Designing a Minibinder for an OB-Fold Protein

How can a helical binder grip a surface that mixes exposed aromatic rings, open backbone groups and an arginine-bearing loop? Rings need cover, while polar groups need partners to replace the water they lose. That is the problem posed by this OB-fold nucleic acid binding domain-containing protein from Ruminococcus. All structures and outcomes here are computed predictions; nobody has measured binding.

Target: MAFTNKNNKITVKGFLSSNITEVPNSSYALTFMIKVPRPAQQDRRIIYDEFMVYVCDNKNATNARANLTTGVSVKVTGELRIWHDGSYRICANDIQPIW

Starting binder: SKEAEEALAKLEKATGGKLSKEQIALAKKTFELMDKNDPNDKAEREEVLNAMRELRDNLKASGNPQYFQDFQRVARESGSDGKMARFVDLYIMQ

In silico complex, binder last:
């Protein structure tokens, strides 16, 4: 049963840990940070992984400007990319607020 | 409880005082359960998650799903020990 096969696909659920930041020299590209809680915590400490999300399509960027600020819970589906500076980013294909 | 009352006050501020009386009662109940219940006890955790779902469904039915994001943010920022935040994290992981 084939559907999406073998490509670079990542899905994370978390909340924005920053406001959105406009990317210089782009009319619509933006970034934000997301904190993703870890599912198991033996000592009851809350541990988060933090990732940069990059948004470069007009639809997702427009929706993000309208709806996303620090603390908003989201599911992000996208691709893990290495930028030329060596940093890793989630390049978002879909951003859904968690209701 | 004092913590639940403080969280409710923050939620009313965040939502601009636009929650209905029923929605205020659901939010208050949910904050009280978050303060009282143990997130590591399966039954107590599910009680909180069900209360959150009831609040969410009420807000969605009233055309105001955005207020459930306000609830999540307020709960995450409330309480002295991060327990309310843990319930929100458990909710979003499902």
């Amino acid at each position: 049963m084939a559907f999406t096969n073998k490509n670079n696909k990542i899905t994370v659920k978390g909340f924005l840990s920053s406001n959105i930041t406009e990317v210089p020299n782009s009319s619509y590209a933006l970034t934000f940070m997301i904190k993703v809680p870890r599912p198991a915590q033996q000592d009851r400490r809350i541990i988060y992984d933090e990732f940069m999300v990059y948004v470069c399509d007009n639809k997702n960027a427009t929706n993000a400007r309208a709806n996303l600020t620090t603390g908003v819970s989201v599911k992000v589906t996208g691709e893990l990319r290495i930028w030329h500076d060596g940093s890793y980013r989630i390049c978002a294909n879909d951003i859904q607020p968690i209701w | 409880s004092k913590e639940a009352e403080e969280a409710l006050a923050k939620l009313e501020k965040a939502t601009g005082g636009k929650l209905s009386k029923e929605q205020i009662a659901l939010a208050k109940k949910t904050f009280e359960l978050m303060d009282k219940n143990d997130p590591n006890d399966k039954a107590e955790r599910e009680e909180v998650l069900n209360a959150m779902r009831e609040l969410r469904d009420n807000l969605k039915a009233s055309g105001n799903p955005q207020y459930f994001q306000d609830f999540q943010r307020v709960a995450r920022e409330s309480g002295s020990d991060g327990k309310m935040a843990r319930f929100v994290d458990l909710y979003i992981m499902q």

Initially, binder helix 4 lies against target Phe15, Ser73 and Trp99, while helix 5 meets target Pro37, Ile46 and Tyr48. Each step swaps residues in the running best and is compared with it. Residues belong to the binder unless marked as the target's.

Problem: What follows from changing aspartate 89 to asparagine and methionine 93 to glutamine?

Solution: The design ranks far lower, with no reliable placement. On helix 5, Asp89 hydrogen-bonds to target Tyr48, and both original residues touch target Pro37. Polar glutamine may cover proline poorly, but neither swap is isolated.

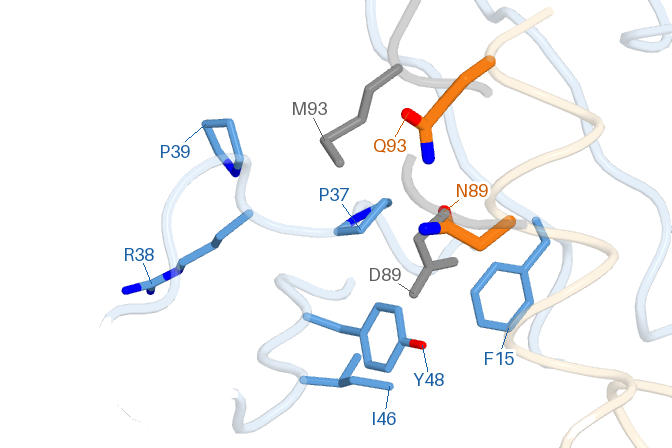
Aspartate 89 to asparagine and methionine 93 to glutamine, overlaid on the earlier pose, with old side chains gray, new ones orange and target residues, including Pro37 and Tyr48, blue. The close-ups each come from a single predicted structure, whose polar contacts are dashed; some don't hold up in repeat predictions, and the text doesn't count them.

Problem: What about arginine 86 to glutamate with aspartate 89 to tryptophan?

Solution: This ranks lower. Position 86 trades target Ile46 for target Ala40. Trp89 spreads along target Pro37 to Pro39 but loses the bond to target Tyr48. Its bulk may explain why Ile92 leaves target Gly14 and Pro37.

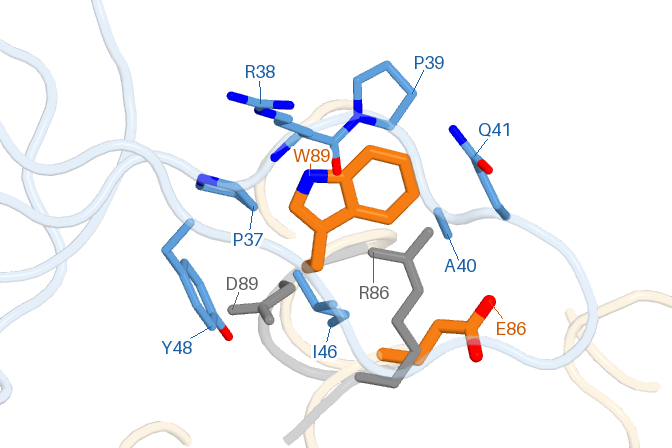
Arginine 86 to glutamate and aspartate 89 to tryptophan, near target Pro37, Ala40 and Tyr48.

Problem: How do phenylalanine 68 to tyrosine and aspartate 89 to glutamine fare?

Solution: They rank lower, and the binder sits differently. Position 68 leaves target Trp99 and grazes target Arg45, while position 89 moves to target Phe15. The added hydroxyl or the longer side chain may not fit the original arrangement.

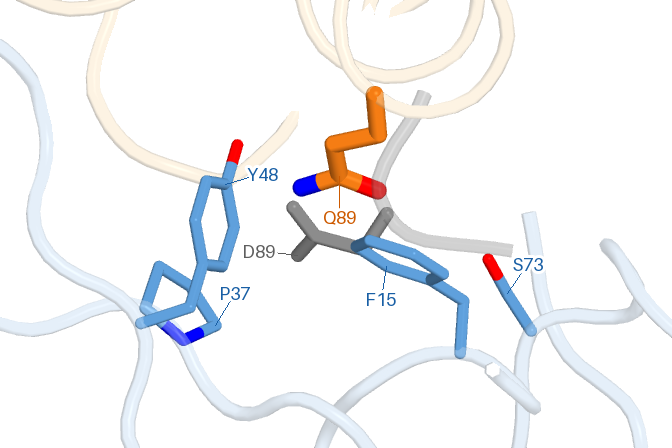
Aspartate 89 to glutamine near target Phe15 and Tyr48, with the old binder overlaid on the new pose.

Problem: Suppose we change arginine 76 to valine and tyrosine 91 to phenylalanine?

Solution: The pair ranks lower, its pose uncertain. Valine may be too short to reach target Phe15 as Arg76 does, and phenylalanine lacks the hydroxyl that bonds Tyr91 to the backbone of target Trp99.

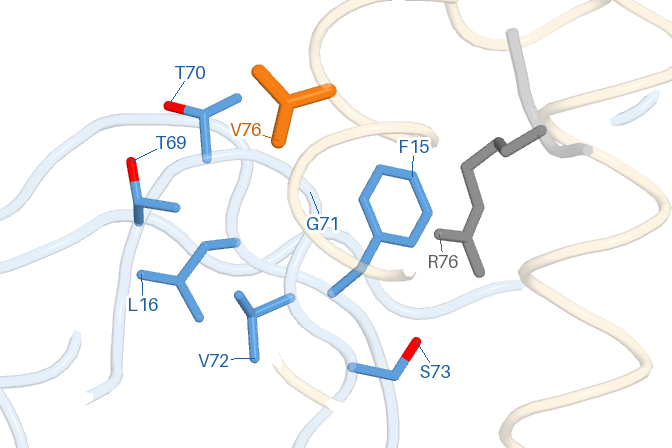
Arginine 76 to valine, overlaid on the earlier pose near target Phe15 and Gly71.

Problem: And arginine 76 to tyrosine with arginine 86 to phenylalanine?

Solution: The ranking is far lower, and no dependable pose emerges. These arginines rest against target Phe15 and Ile46, respectively. Although both partners are nonpolar, rigid rings may fit them less well than long, flexible chains.

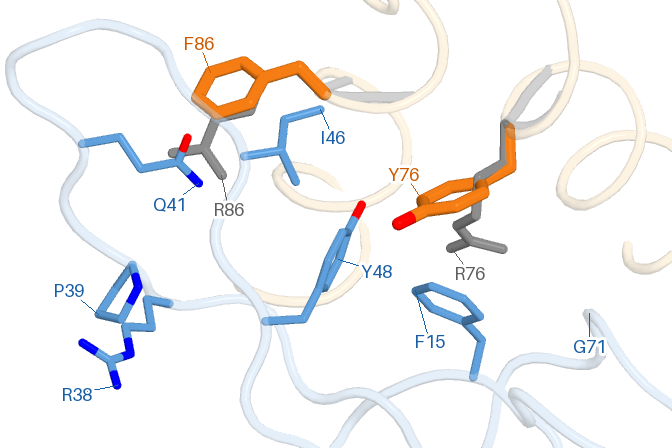
Arginine 76 to tyrosine and arginine 86 to phenylalanine, overlaid on the earlier pose near target Phe15 and Ile46.

Problem: What comes of arginine 73 to threonine and isoleucine 92 to arginine?

Solution: This too ranks far lower, without a settled placement. Arg73 lies against target Gly71, and Ile92 against target Gly14, Pro37 and Ile98. Putting a charge into the latter, nonpolar patch is plausibly costly.

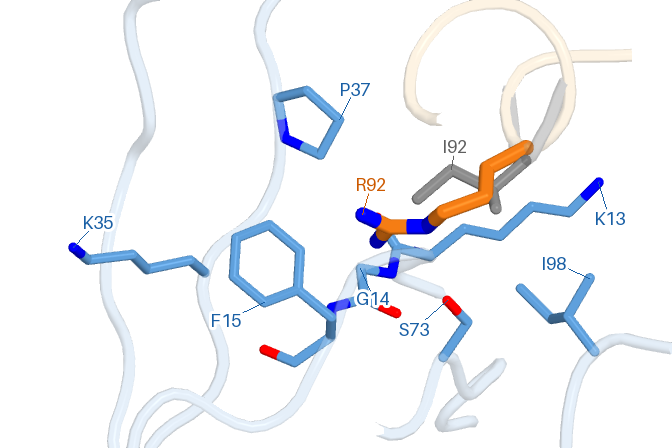
Isoleucine 92 to arginine, overlaid on the earlier pose near target Lys13, Pro37 and Ile98.

Problem: In the loops, what do asparagine 64 to aspartate and glycine 82 to glutamate do?

Solution: The design ranks higher and becomes the running best. Contacts do not explain why: before and after, position 64 has no steady partner and position 82 only brushes target Ile46.

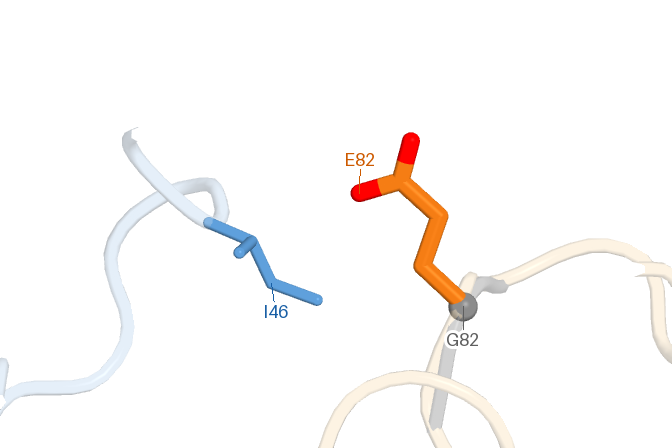
Glycine 82 to glutamate, beside target Ile46.

Problem: What about phenylalanine 68 to tryptophan with aspartate 89 to asparagine?

Solution: This step ranks higher, and both swaps carry forward. Trp68 offers target Trp99 a broader ring, and Asn89 keeps the bond to target Tyr48. Elsewhere, Arg76 gains a hydrogen bond to target Ser73, and Glu82 settles against target Ile46, bonding to its backbone. Asn89 also appears in the first step, so its value may depend on its company.

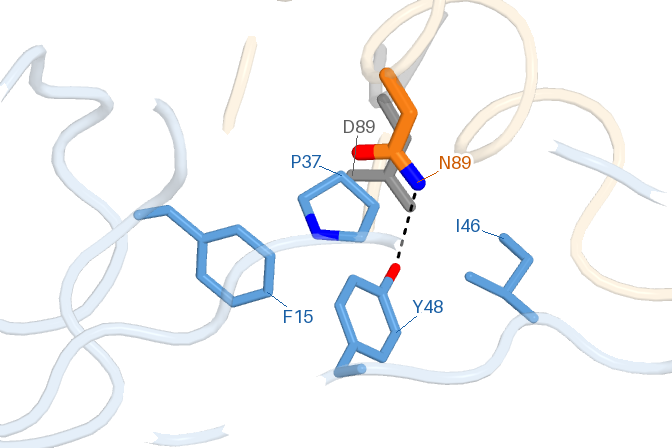
Aspartate 89 to asparagine, near target Pro37 and Tyr48.

Problem: How do lysine 42 to glutamate and tyrosine 67 to isoleucine compare?

Solution: They rank far lower, leaving the pose unresolved. Neither original residue steadily touches the target, so contacts offer no explanation. Perhaps helices 3 and 4 need them for the binder's own fold.

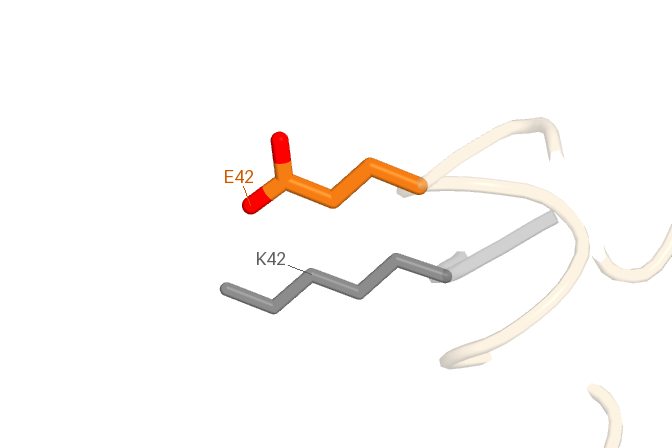
Lysine 42 to glutamate, overlaid on the earlier pose, with no target residue close enough to draw.

Problem: What happens with tryptophan 68 to glutamate and methionine 93 to phenylalanine?

Solution: The variant ranks far lower and cannot be placed reliably. Glutamate removes the ring beside target Trp99, while phenylalanine may fit target Lys13 and Pro37 less well than pliable methionine.

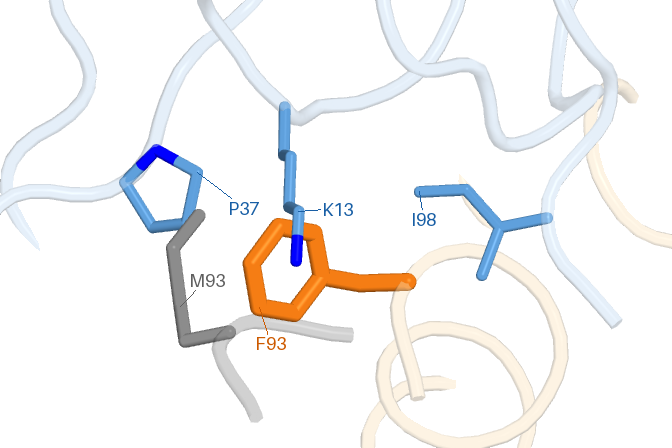
Methionine 93 to phenylalanine, overlaid on the earlier pose near target Lys13 and Pro37.

Problem: Suppose we change glutamate 82 to lysine and asparagine 89 to serine?

Solution: A far lower ranking follows. Lys82 loses the backbone bond to target Ile46, and Ser89 still touches target Pro37 but no longer bonds to target Tyr48. Lysine's charged tip cannot accept a hydrogen bond, and serine is probably too short.

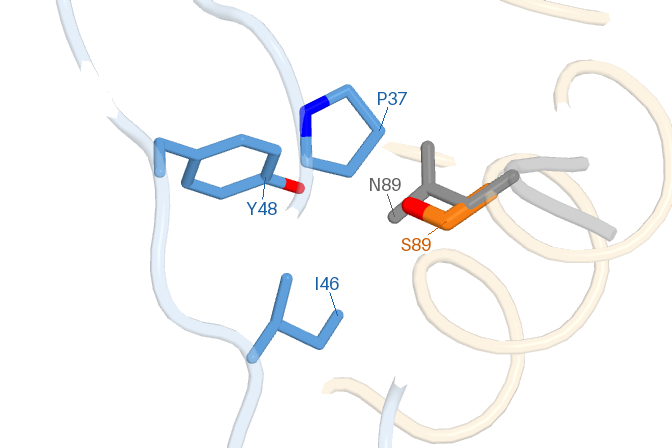
Asparagine 89 to serine, near target Pro37 and Tyr48.

Problem: Where do asparagine 37 to histidine and glutamine 72 to leucine leave us?

Solution: The result ranks higher and is the new running best. Loop position 37 has no steady target contact either way. Leu72, on helix 4, gives up glutamine's hydrogen bonds to target Ser73 and the backbone of target Ile98, merely skimming both. The contacts leave this gain unexplained.

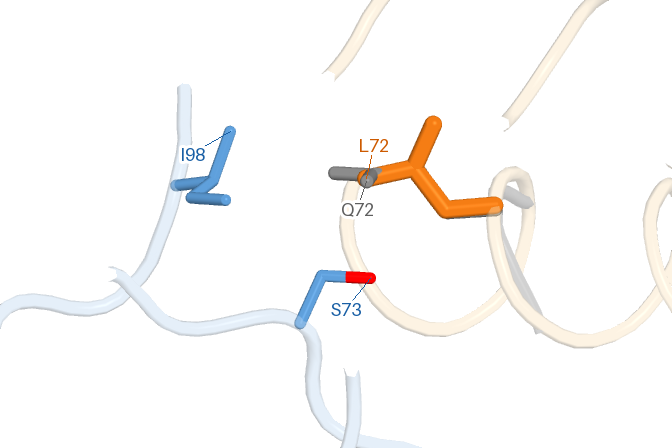
Glutamine 72 to leucine, beside target Ser73 and Ile98.

Problem: What of arginine 56 to alanine with arginine 86 to phenylalanine?

Solution: Together they rank far lower, with no trustworthy pose. Alanine probably cannot reach from helix 3 to target Trp99 as Arg56 does. Arg86 touches target Ile46 and by now bonds to the backbone of target Arg44, which phenylalanine's side chain cannot do.

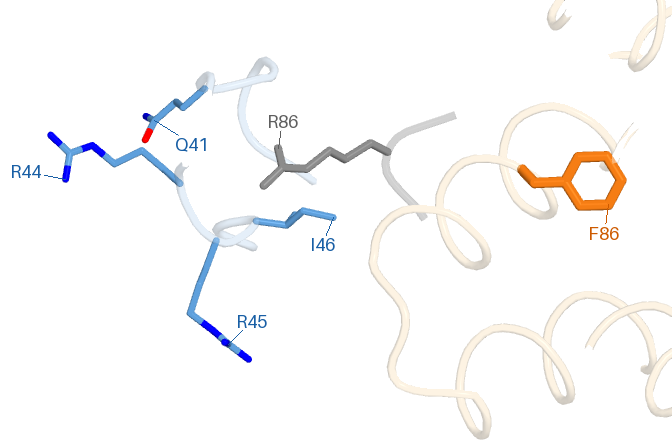
Arginine 86 to phenylalanine, overlaid on the earlier pose near target Arg44 and Ile46.

Problem: How do lysine 60 to tyrosine and tryptophan 68 to methionine fare?

Solution: The design ranks far lower, and its pose shifts. Both original residues flank target Trp99; Tyr60 hardly reaches it, and Met68 has no steady target contact. Uncovering that ring is a likely cause.

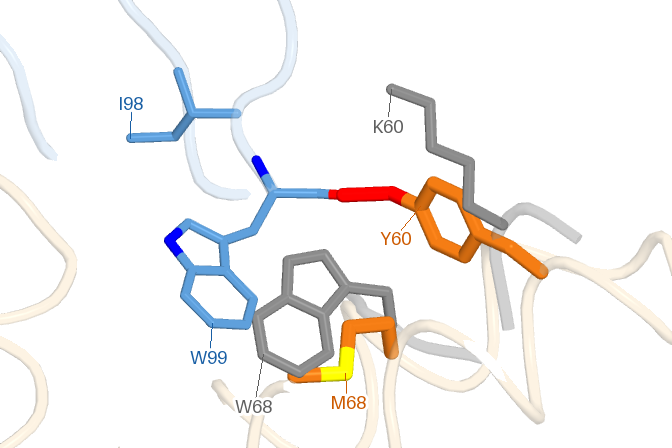
Lysine 60 to tyrosine and tryptophan 68 to methionine, near target Ile98 and Trp99.

Problem: What if we return tryptophan 68 to phenylalanine and glutamate 82 to glycine?

Solution: This ranks far lower. Phe68 still meets target Trp99, but Gly82 loses the backbone bond to target Ile46. Arg86 loses its bond to target Arg44 and sits near that residue's like charge. A new salt bridge from Asp38 to the same arginine apparently cannot compensate.

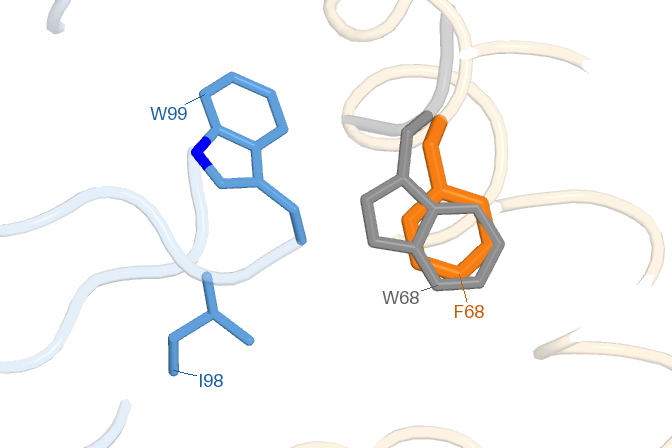
Tryptophan 68 to phenylalanine, near target Ile98 and Trp99.

Problem: What follows from asparagine 40 to valine and arginine 86 to glutamate?

Solution: The ranking is about level, so the running best stays. Loop position 40 moves from target Gln42 to target Arg44. Glu86 and Asp38 form salt bridges with that arginine, while positions 82 and 86 lose their bonds to the target backbone. Gains and losses may cancel.

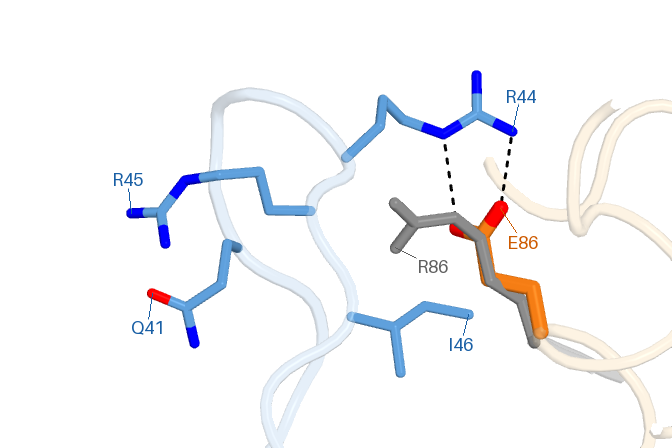
Arginine 86 to glutamate, near target Arg44 and Ile46.

The overall best comes from the twelfth step and ranks far higher than the start. It carries His37, Asp64, Trp68, Leu72, Glu82 and Asn89, all introduced in pairs, so none earns sole credit.

Final binder: SKEAEEALAKLEKATGGKLSKEQIALAKKTFELMDKHDPNDKAEREEVLNAMRELRDNLKASGDPQYWQDFLRVARESGSDEKMARFVNLYIMQ

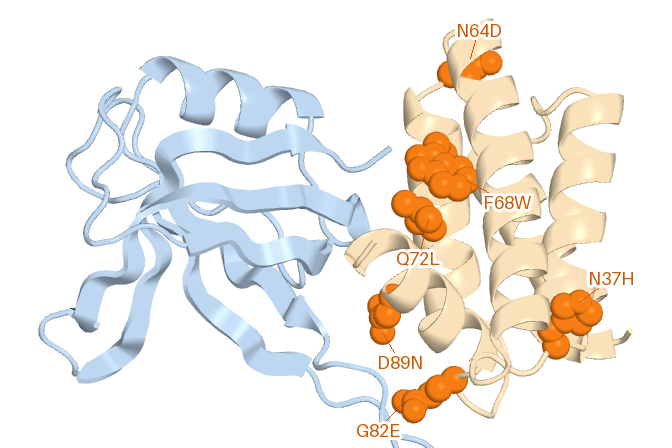
The final complex, with the target pale blue, the binder pale orange and side chains that differ from the start as orange spheres.

What does this target want? The predictions favor surrounding target Trp99 with tryptophan at 68, supported by Arg56, Lys60, Pro65 and Tyr91. They favor hydrogen bonds from Gln69 and Arg76 around target Ser73, from Glu82 and Arg86 to the backbone of target Ile46 and Arg44, and from an asparagine-sized residue at 89 to target Tyr48. Nonpolar Ile92 and Met93 cover target Ile98 and Pro37.

With the caution that paired swaps share the blame, the predictions argue against nonaromatic residues at 68, tyrosine or valine at 76, lysine at 82, phenylalanine at 86, longer or shorter side chains at 89, and arginine at 92. They also suggest care with residues that make no steady target contact, since swaps there move the ranking in both directions.